The target is an N-acetyltransferase from Vibrionaceae.

Target sequence: MEIEYKVNHPITVNQYITLVNKSALSEHRPTDNEATVKGMLENSNLIVTAWVDDQLVGIARSMTDFHYCCYLSDLAVDESVQSMGIDKYLILVTAESMVDGCKIVLLSDQKEGGYYSKMGFKEQNRAWVLTDISELVLP

Starting minibinder sequence: GPLEFEAPAEKVERVVELFKKDYGIYELTLHKIGNRFIVSFLKEYSEEELREFYYYIKERIDQ

Here is the predicted structure of the unmutated complex.
Amino acid sequence: MEIEYKVNHPITVNQYITLVNKSALSEHRPTDNEATVKGMLENSNLIVTAWVDDQLVGIARSMTDFHYCCYLSDLAVDESVQSMGIDKYLILVTAESMVDGCKIVLLSDQKEGGYYSKMGFKEQNRAWVLTDISELVLP
Amino acid sequence: GPLEFEAPAEKVERVVELFKKDYGIYELTLHKIGNRFIVSFLKEYSEEELREFYYYIKERIDQ
Repeated sequence: MEIEYKVNHPITVNQYITLVNKSALSEHRPTDNEATVKGMLENSNLIVTAWVDDQLVGIARSMTDFHYCCYLSDLAVDESVQSMGIDKYLILVTAESMVDGCKIVLLSDQKEGGYYSKMGFKEQNRAWVLTDISELVLP
Repeated sequence: GPLEFEAPAEKVERVVELFKKDYGIYELTLHKIGNRFIVSFLKEYSEEELREFYYYIKERIDQ
């Protein structure tokens, strides 16, 4: 099997939704909201895609300054090709698209910690999330 | 583990053919990244075998 990796190659909202719905990420992304998906794709500046016979089979979608910090927001691989290391090569190409030493940061489900640890990620317990602006405490 | 080659994309078919015809290796995956590609094998091979594969293939795709 031959897999081709592309950096910032355009994809459509429908291609993204189709891929995510065939991946383990489907329960964690708003694929029924096309306007939000369009915003995600248009405002992410580093998107690495994986292709088999011109079909999108994997994505690593990031927002990055290329020099210091990269937030890896999506990592999705089509379930039919998951055992082929595509996820690892998506991350490799993401890292290679940035200045050496730029950190790749992600938020994972608690059950995914062993997966990322085996890839070489170091667990950090210092993340903070504001899930609703109405919860922001103002003077 | 994996072997990395730097060659134009059209050489990929020749690499696959060489592994199949000359080594009988059919169970491989190619990862193409720009002008390089990485060959991953389903079976584990020794470092000596991987080195032999590398030089054999390299010699035949540089022509």

All structures and binding effects described here are computed predictions, and none has been measured.

Step 1. How does the binder replacement L30M alter predicted recognition of the target?

Result: Recognition is essentially unchanged. On the binder's second strand, either residue forms backbone hydrogen bonds with target M1 and I3 and rests against target E2, which may explain the tolerance. Binder K32 loses its salt bridge to target E2 at no evident cost. The starting sequence remains the working design.

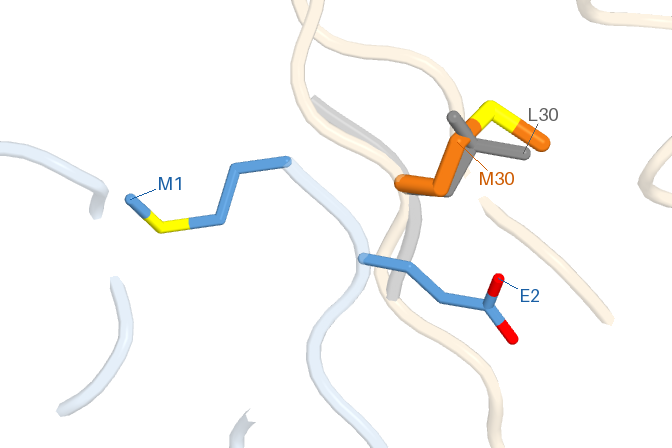
L30M beside target M1 and E2, with the old side chain gray, the new one orange and target residues blue. Only one of the repeated predictions is pictured each time, with dashes for its possible hydrogen bonds; only those that persist from model to model count as bonds in the text.

Step 2. Is predicted binding diminished in the variant carrying T29V and S40T?

Result: No; it is enhanced. On the second strand, T29 only grazes target M1 and I3, whereas V29 packs against target I3 and M84. On the third strand, T40 settles against target Y89, which serine scarcely reaches. The added nonpolar surface plausibly suits these hydrophobic partners, though neither replacement can be credited alone. Both enter the working design.

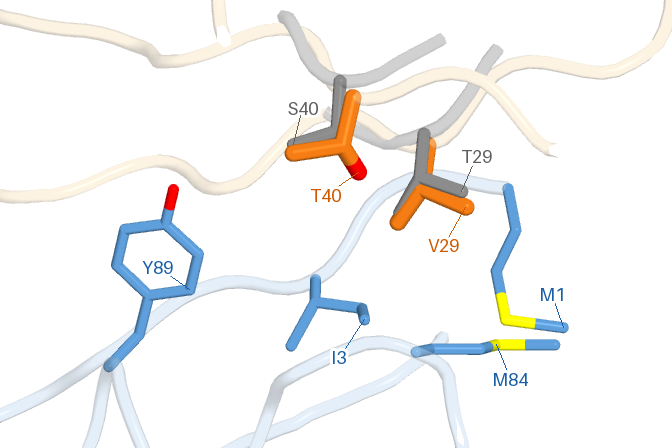
T29V and S40T with target M1, I3, M84 and Y89.

Step 3. Evaluate I33V: is it modelled as a better binder, a worse binder, or equivalent?

Result: A worse binder. Valine at this second-strand position still touches target Y5 and V93, but packing is lost between binder V29 and target I3, and between binder K32 and target E2. Isoleucine's extra carbon may seat the strand more snugly. I33 stays.

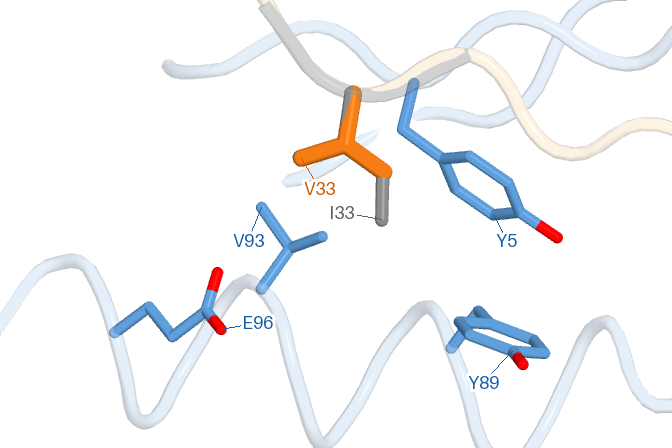
I33V with target Y5, Y89, V93 and E96.

Step 4. Claim: the variant with L28F, H31F and I33F is predicted to bind about as well as the working design. True or false?

Result: False; it is predicted to bind far worse. In the working design's second strand, L28 pairs its backbone with target M1, H31 hydrogen-bonds to target Y5 and lies against Y5 and Y89, and I33 meets target Y5 and V93. The variant cannot be placed reliably on the target. The bulky rings may crowd the interface, and none is kept.

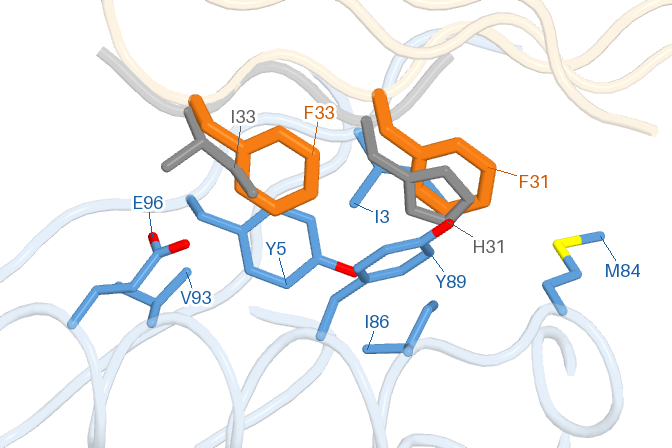
H31F and I33F with target residues including Y5, Y89 and V93.

Step 5. Are V29N, R36L and T40R together expected to weaken or strengthen the binder's grip?

Result: They weaken the predicted grip. N29 touches target I3 but loses M84, and L36, on the third strand, gives up the salt bridge to target E96. R40 trades packing on target Y89 for a hydrogen bond and brings its positive charge near target K88. Binder K32 also loses hold of target E2. New contacts, from binder E4 to target Y89 and binder F37 to target E2, do not compensate. Poorer charge matching probably contributes, and the set is dropped.

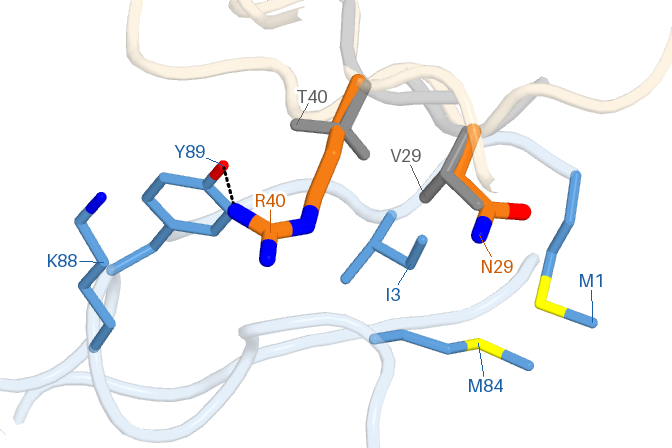
V29N and T40R with target I3, M84, K88 and Y89.

Step 6. How does K32Y alter the way the binder is predicted to recognise the target?

Result: Recognition worsens greatly. K32, on the second strand, pairs its backbone with target I3 and Y5, lies along target E2 and E4, and forms a salt bridge with E2. The tyrosine variant has no dependable bound arrangement. A flexible, positive side chain likely suits these glutamates better than a neutral ring, and K32 is retained.

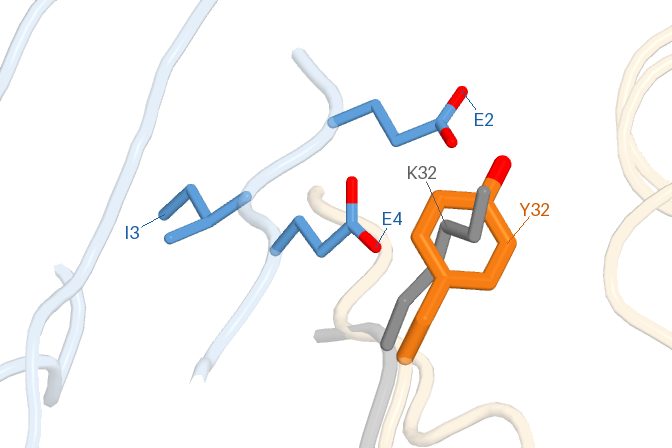
K32Y laid onto the earlier design's pose, with target E2, I3 and E4.

Step 7. Is computed binding diminished in the H31R variant?

Result: Yes, sharply diminished. Histidine fits against target Y5 and Y89 while hydrogen-bonding to Y5; with arginine, the binder's position becomes uncertain. Arginine can also donate hydrogen bonds, but its length or charge may be a poor match here. H31 stays.

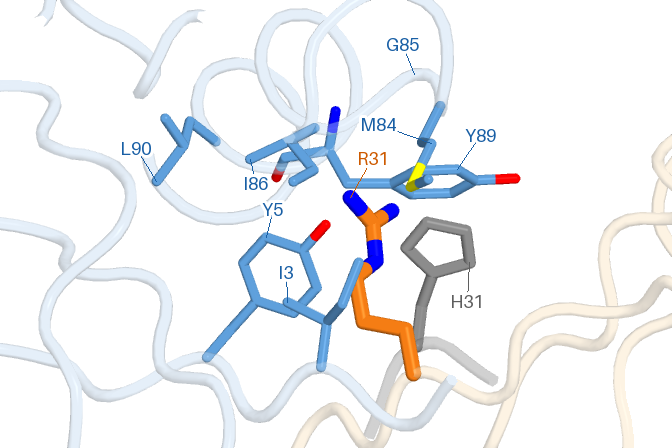
H31R laid onto the earlier design's pose, with target residues including Y5, M84 and Y89.

Step 8. Evaluate L28M, L30Y and I38L together: a better, worse or equivalent binder in the prediction?

Result: A worse binder. M28 and Y30 preserve the backbone bonds to the target, Y30 still touches target E2, and L38, on the third strand, meets target Y89 as isoleucine does. Binder K32 loses its packing and salt bridge with target E2, but losing that bridge is harmless in step 1, so the contacts explain the decline only partly. The set is discarded.

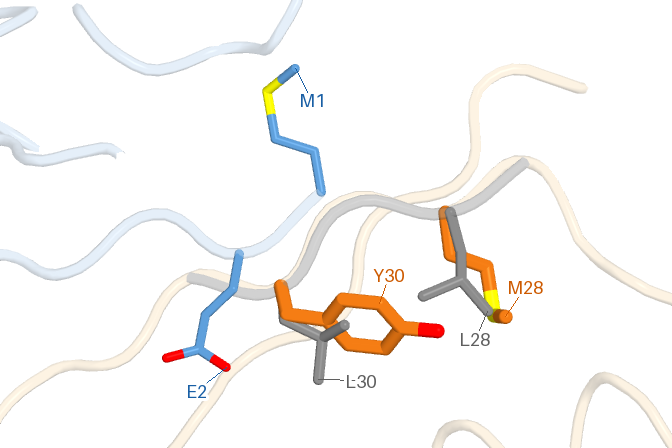
L30Y and L28M with target M1 and E2.

Step 9. Claim: the V15A variant and the working design have about equal predicted binding. True or false?

Result: False; the variant is predicted to bind far better. Neither residue, in the first helix, makes lasting contact with the target. Elsewhere, binder K32 leaves target E2 for a salt bridge with target E4, binder V29 loses target I3, and binder E13 comes against target E2 despite their like charges. A smaller side chain may let the helix settle differently, though these contacts do not clearly explain so large a gain. V15A joins the working design.

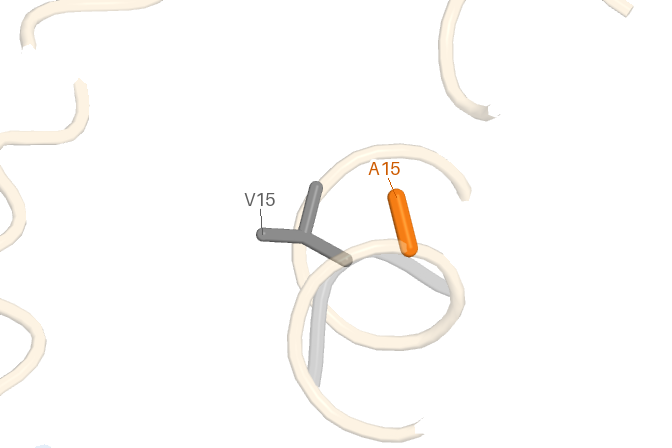
V15A, with no target residue near enough to draw.

Step 10. Would Y23F weaken or strengthen the modelled grip on the target?

Result: Neither; the modelled grip is essentially unchanged. This first-helix position has no persistent target contact with either ring, so the hydroxyl seems to matter little. The working design keeps Y23.

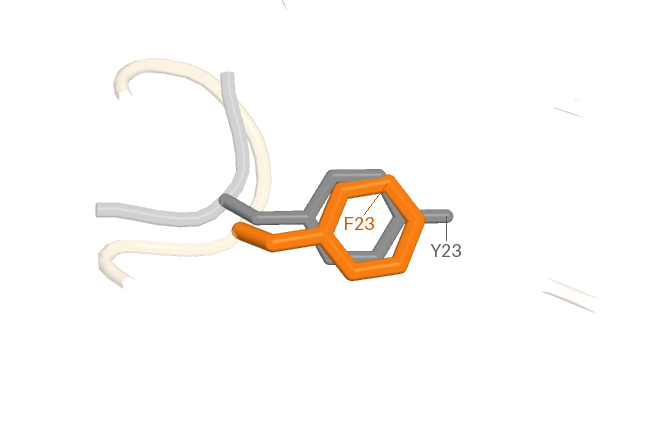
Y23F, with no target residue within drawing range.

Step 11. How do L30M, K32N and T40I alter computed recognition of the target?

Result: Recognition becomes much worse. In the working design, L30 and K32 pair with the target's strand, K32 forms a salt bridge to target E4, and T40 touches target Y89. No trustworthy placement emerges for the variant. Since L30M alone is tolerated in step 1, suspicion falls on the lost charge at 32 or the added bulk at 40. None is adopted.

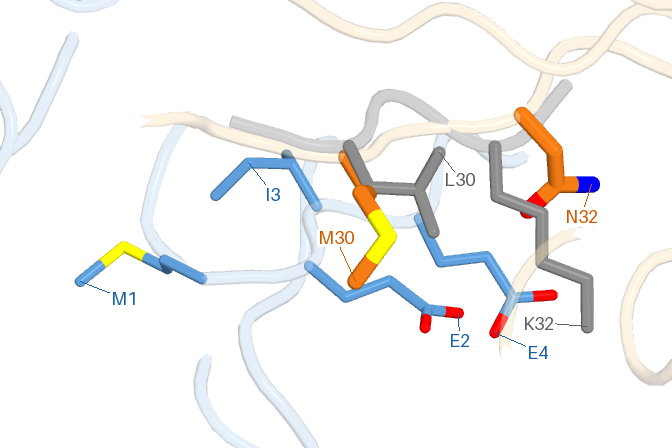
K32N and L30M laid onto the earlier design's pose, with target M1, E2, I3 and E4.

Step 12. Is predicted binding diminished with P2I, R36N and I38K?

Result: Yes, greatly diminished. Binder position 2, in a loop, only brushes target Y89 either way. N36 forfeits the salt bridge to target E96, and K38 still lies against target Y89 but puts a charge into a formerly nonpolar contact. Binder K32 loses its bridge to target E4, although binder V29 regains target I3. The lost bridges and the new charge could each contribute, and the working design stands.

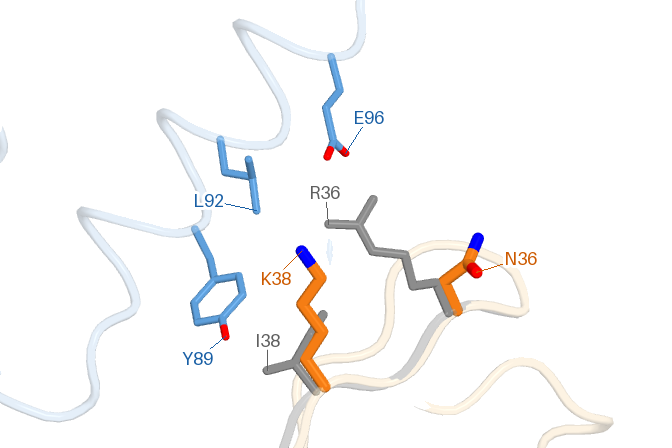
I38K and R36N with target Y89, L92 and E96.

Step 13. Evaluate P8K, A9S and E13R together: is the predicted binder better, worse or equivalent?

Result: Better. Loop position 8 and first-helix position 9 have no stable target contact before or after. Further along that helix, E13 holds a negative charge beside target E2, whereas R13 forms a salt bridge with it. Turning repulsion into attraction is a plausible explanation, although E13R is not tested alone. All three are carried forward.

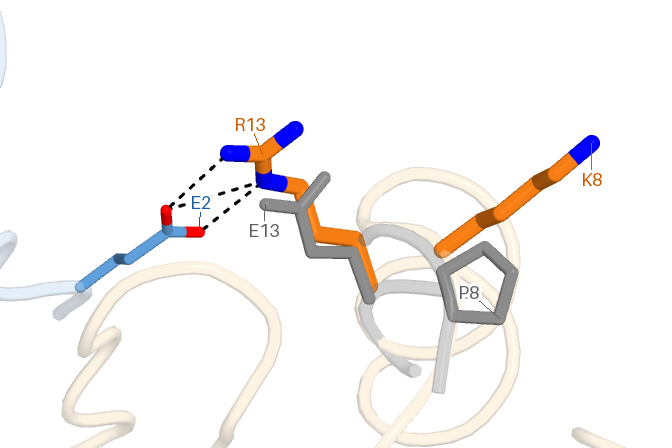
E13R and P8K with target E2.

Step 14. Claim: the variant with V16L, L18E and E44P is expected to bind about as well as the working design. True or false?

Result: True, the predictions are about equal. Positions 16 and 18 in the first helix and 44 in a loop do not steadily engage the target in either design, which fits the lack of effect. The replacements are left out.

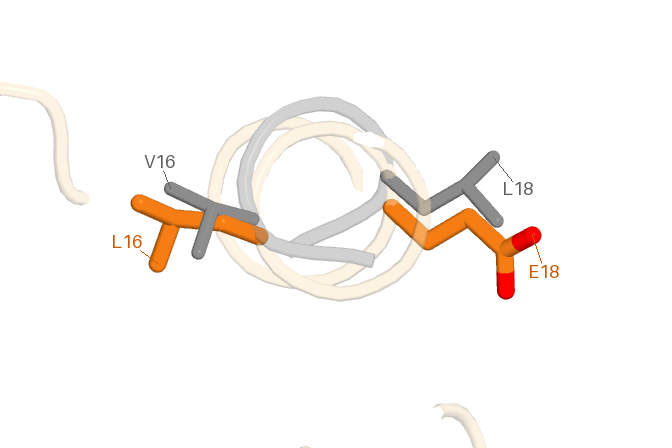
V16L and L18E, with no target residue close enough to show.

Step 15. Do V29W, H31L and R36H weaken or strengthen the computed grip?

Result: They weaken it severely. In the working design, V29 touches target M84, H31 engages target Y5 and Y89, and R36 pairs with target E96. The variant's bound position is too uncertain to read contacts from. Tryptophan is much larger than valine, leucine's side chain cannot hydrogen-bond, and histidine is mostly uncharged, so any of them might be responsible. None is kept.

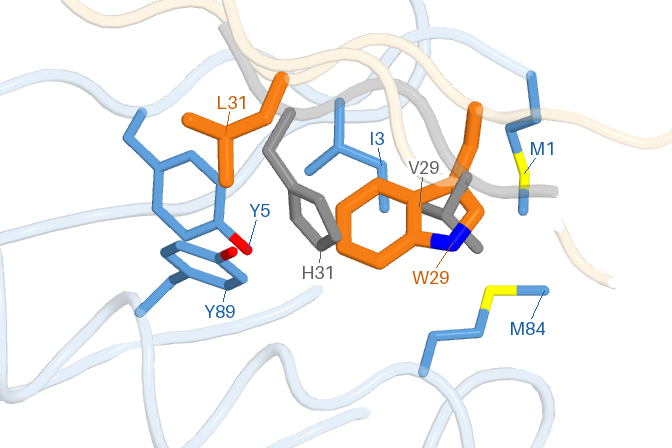
H31L and V29W with target M1, I3, Y5, M84 and Y89.

Step 16. How does V29I alter modelled recognition of the target?

Result: Recognition is about the same. V29 now rests only on target M84, while isoleucine also reaches target I3. The added contact brings no clear benefit, suggesting that either branched, nonpolar side chain suffices. V29 stays.

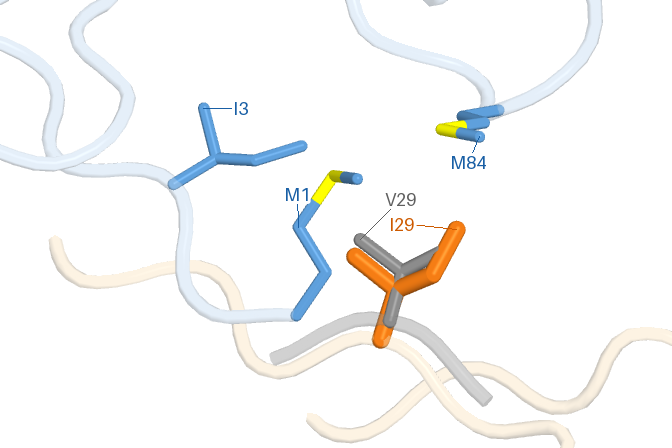
V29I with target M1, I3 and M84.

Step 17. Is binding expected to be diminished in the H31E variant?

Result: Yes, predicted binding is greatly diminished. Histidine offers a ring to target Y5 and Y89 and a hydrogen bond to Y5, whereas the glutamate variant finds no convincing position. A negative charge is probably costly to bury against these tyrosines. H31 is retained.

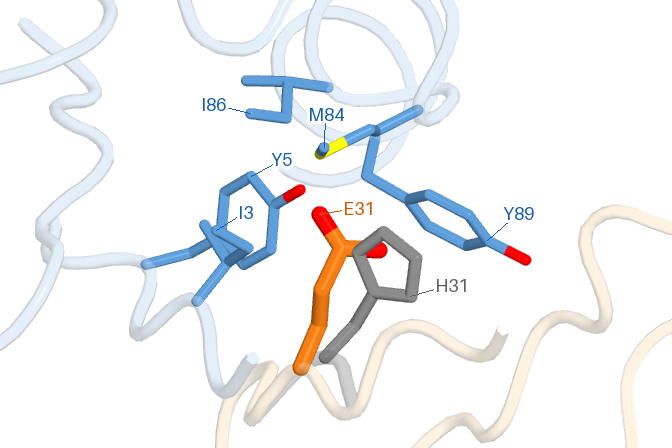
H31E laid onto the earlier design's pose, with target I3, Y5, M84, I86 and Y89.

Step 18. Evaluate L30F, H31Q and F37A together: a better, worse or equivalent binder as modelled?

Result: A far worse binder. F30 keeps leucine's contacts. Q31 keeps histidine's, adding packing on target I3 and a hydrogen bond to the backbone of target M84. On the third strand, A37 loses a glancing contact with target E2, while target Y89 gains binder I33 as a partner and loses binder T40. These contacts do not explain the large drop; losing the ring at 31, or support for the binder's fold at 37, might. The set is dropped.

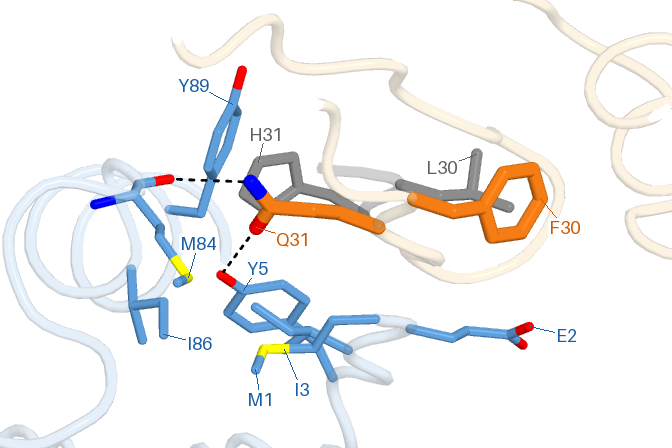
H31Q and L30F with target residues including E2, I3, Y5, M84 and Y89.

Step 19. Claim: the R14K variant and the working design are computed to bind about equally. True or false?

Result: True, about equally. The replacement preserves a positive charge in the first helix, and neither side chain holds a contact with the target. R14 stays.

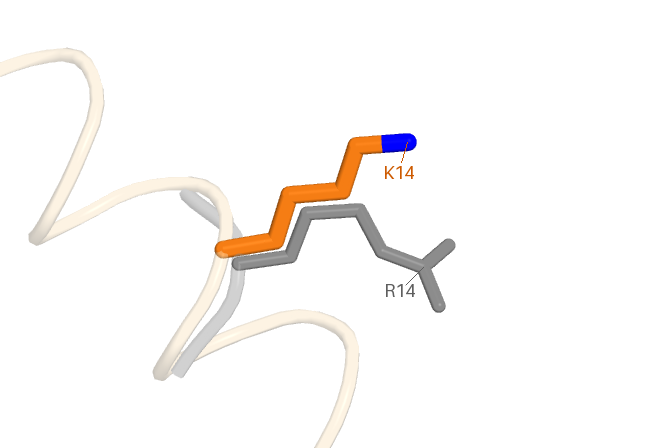
R14K, with no target residue near enough to appear.

The best design overall is the working design from step 13. It carries P8K, A9S, E13R, V15A, T29V and S40T, has a confidently modelled interface, and is predicted to bind far better than the start.

Final sequence: GPLEFEAKSEKVRRAVELFKKDYGIYELVLHKIGNRFIVTFLKEYSEEELREFYYYIKERIDQ

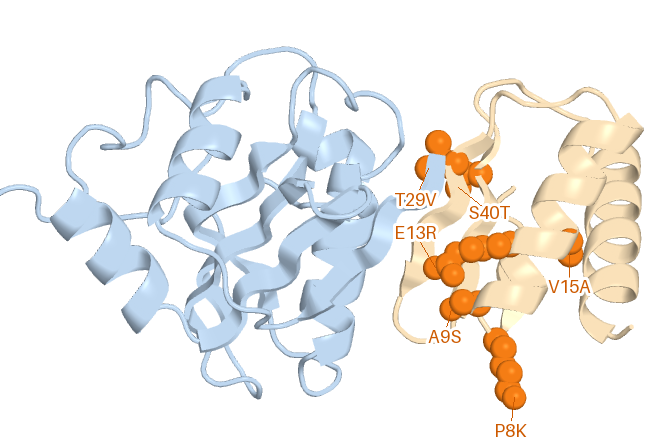
The whole final complex, with the target pale blue, the binder pale orange and side chains that differ from the start as orange spheres.

The predictions favor a binder whose second strand pairs with target M1, I3 and Y5 through the backbone of positions 30 and 32. Between them they favor histidine at 31, against target Y5 and Y89; every variant replacing it, alone or in combination, fares far worse. Compact, branched side chains complete the packing: valine or isoleucine at 29 for target M84, isoleucine rather than valine at 33 for target Y5 and V93, and I38 and T40 for target Y89.

Around this patch, the predictions favor positive side chains facing glutamates: binder R13 with target E2, K32 with target E4, and R36 with target E96. They also strongly prefer alanine to valine at binder position 15, despite its lack of steady target contact. They argue against removing the charge at 32 and, on the evidence of combined replacements only, against losing R36, placing positive charges at 38 or 40, or loading the second strand with bulky aromatic rings.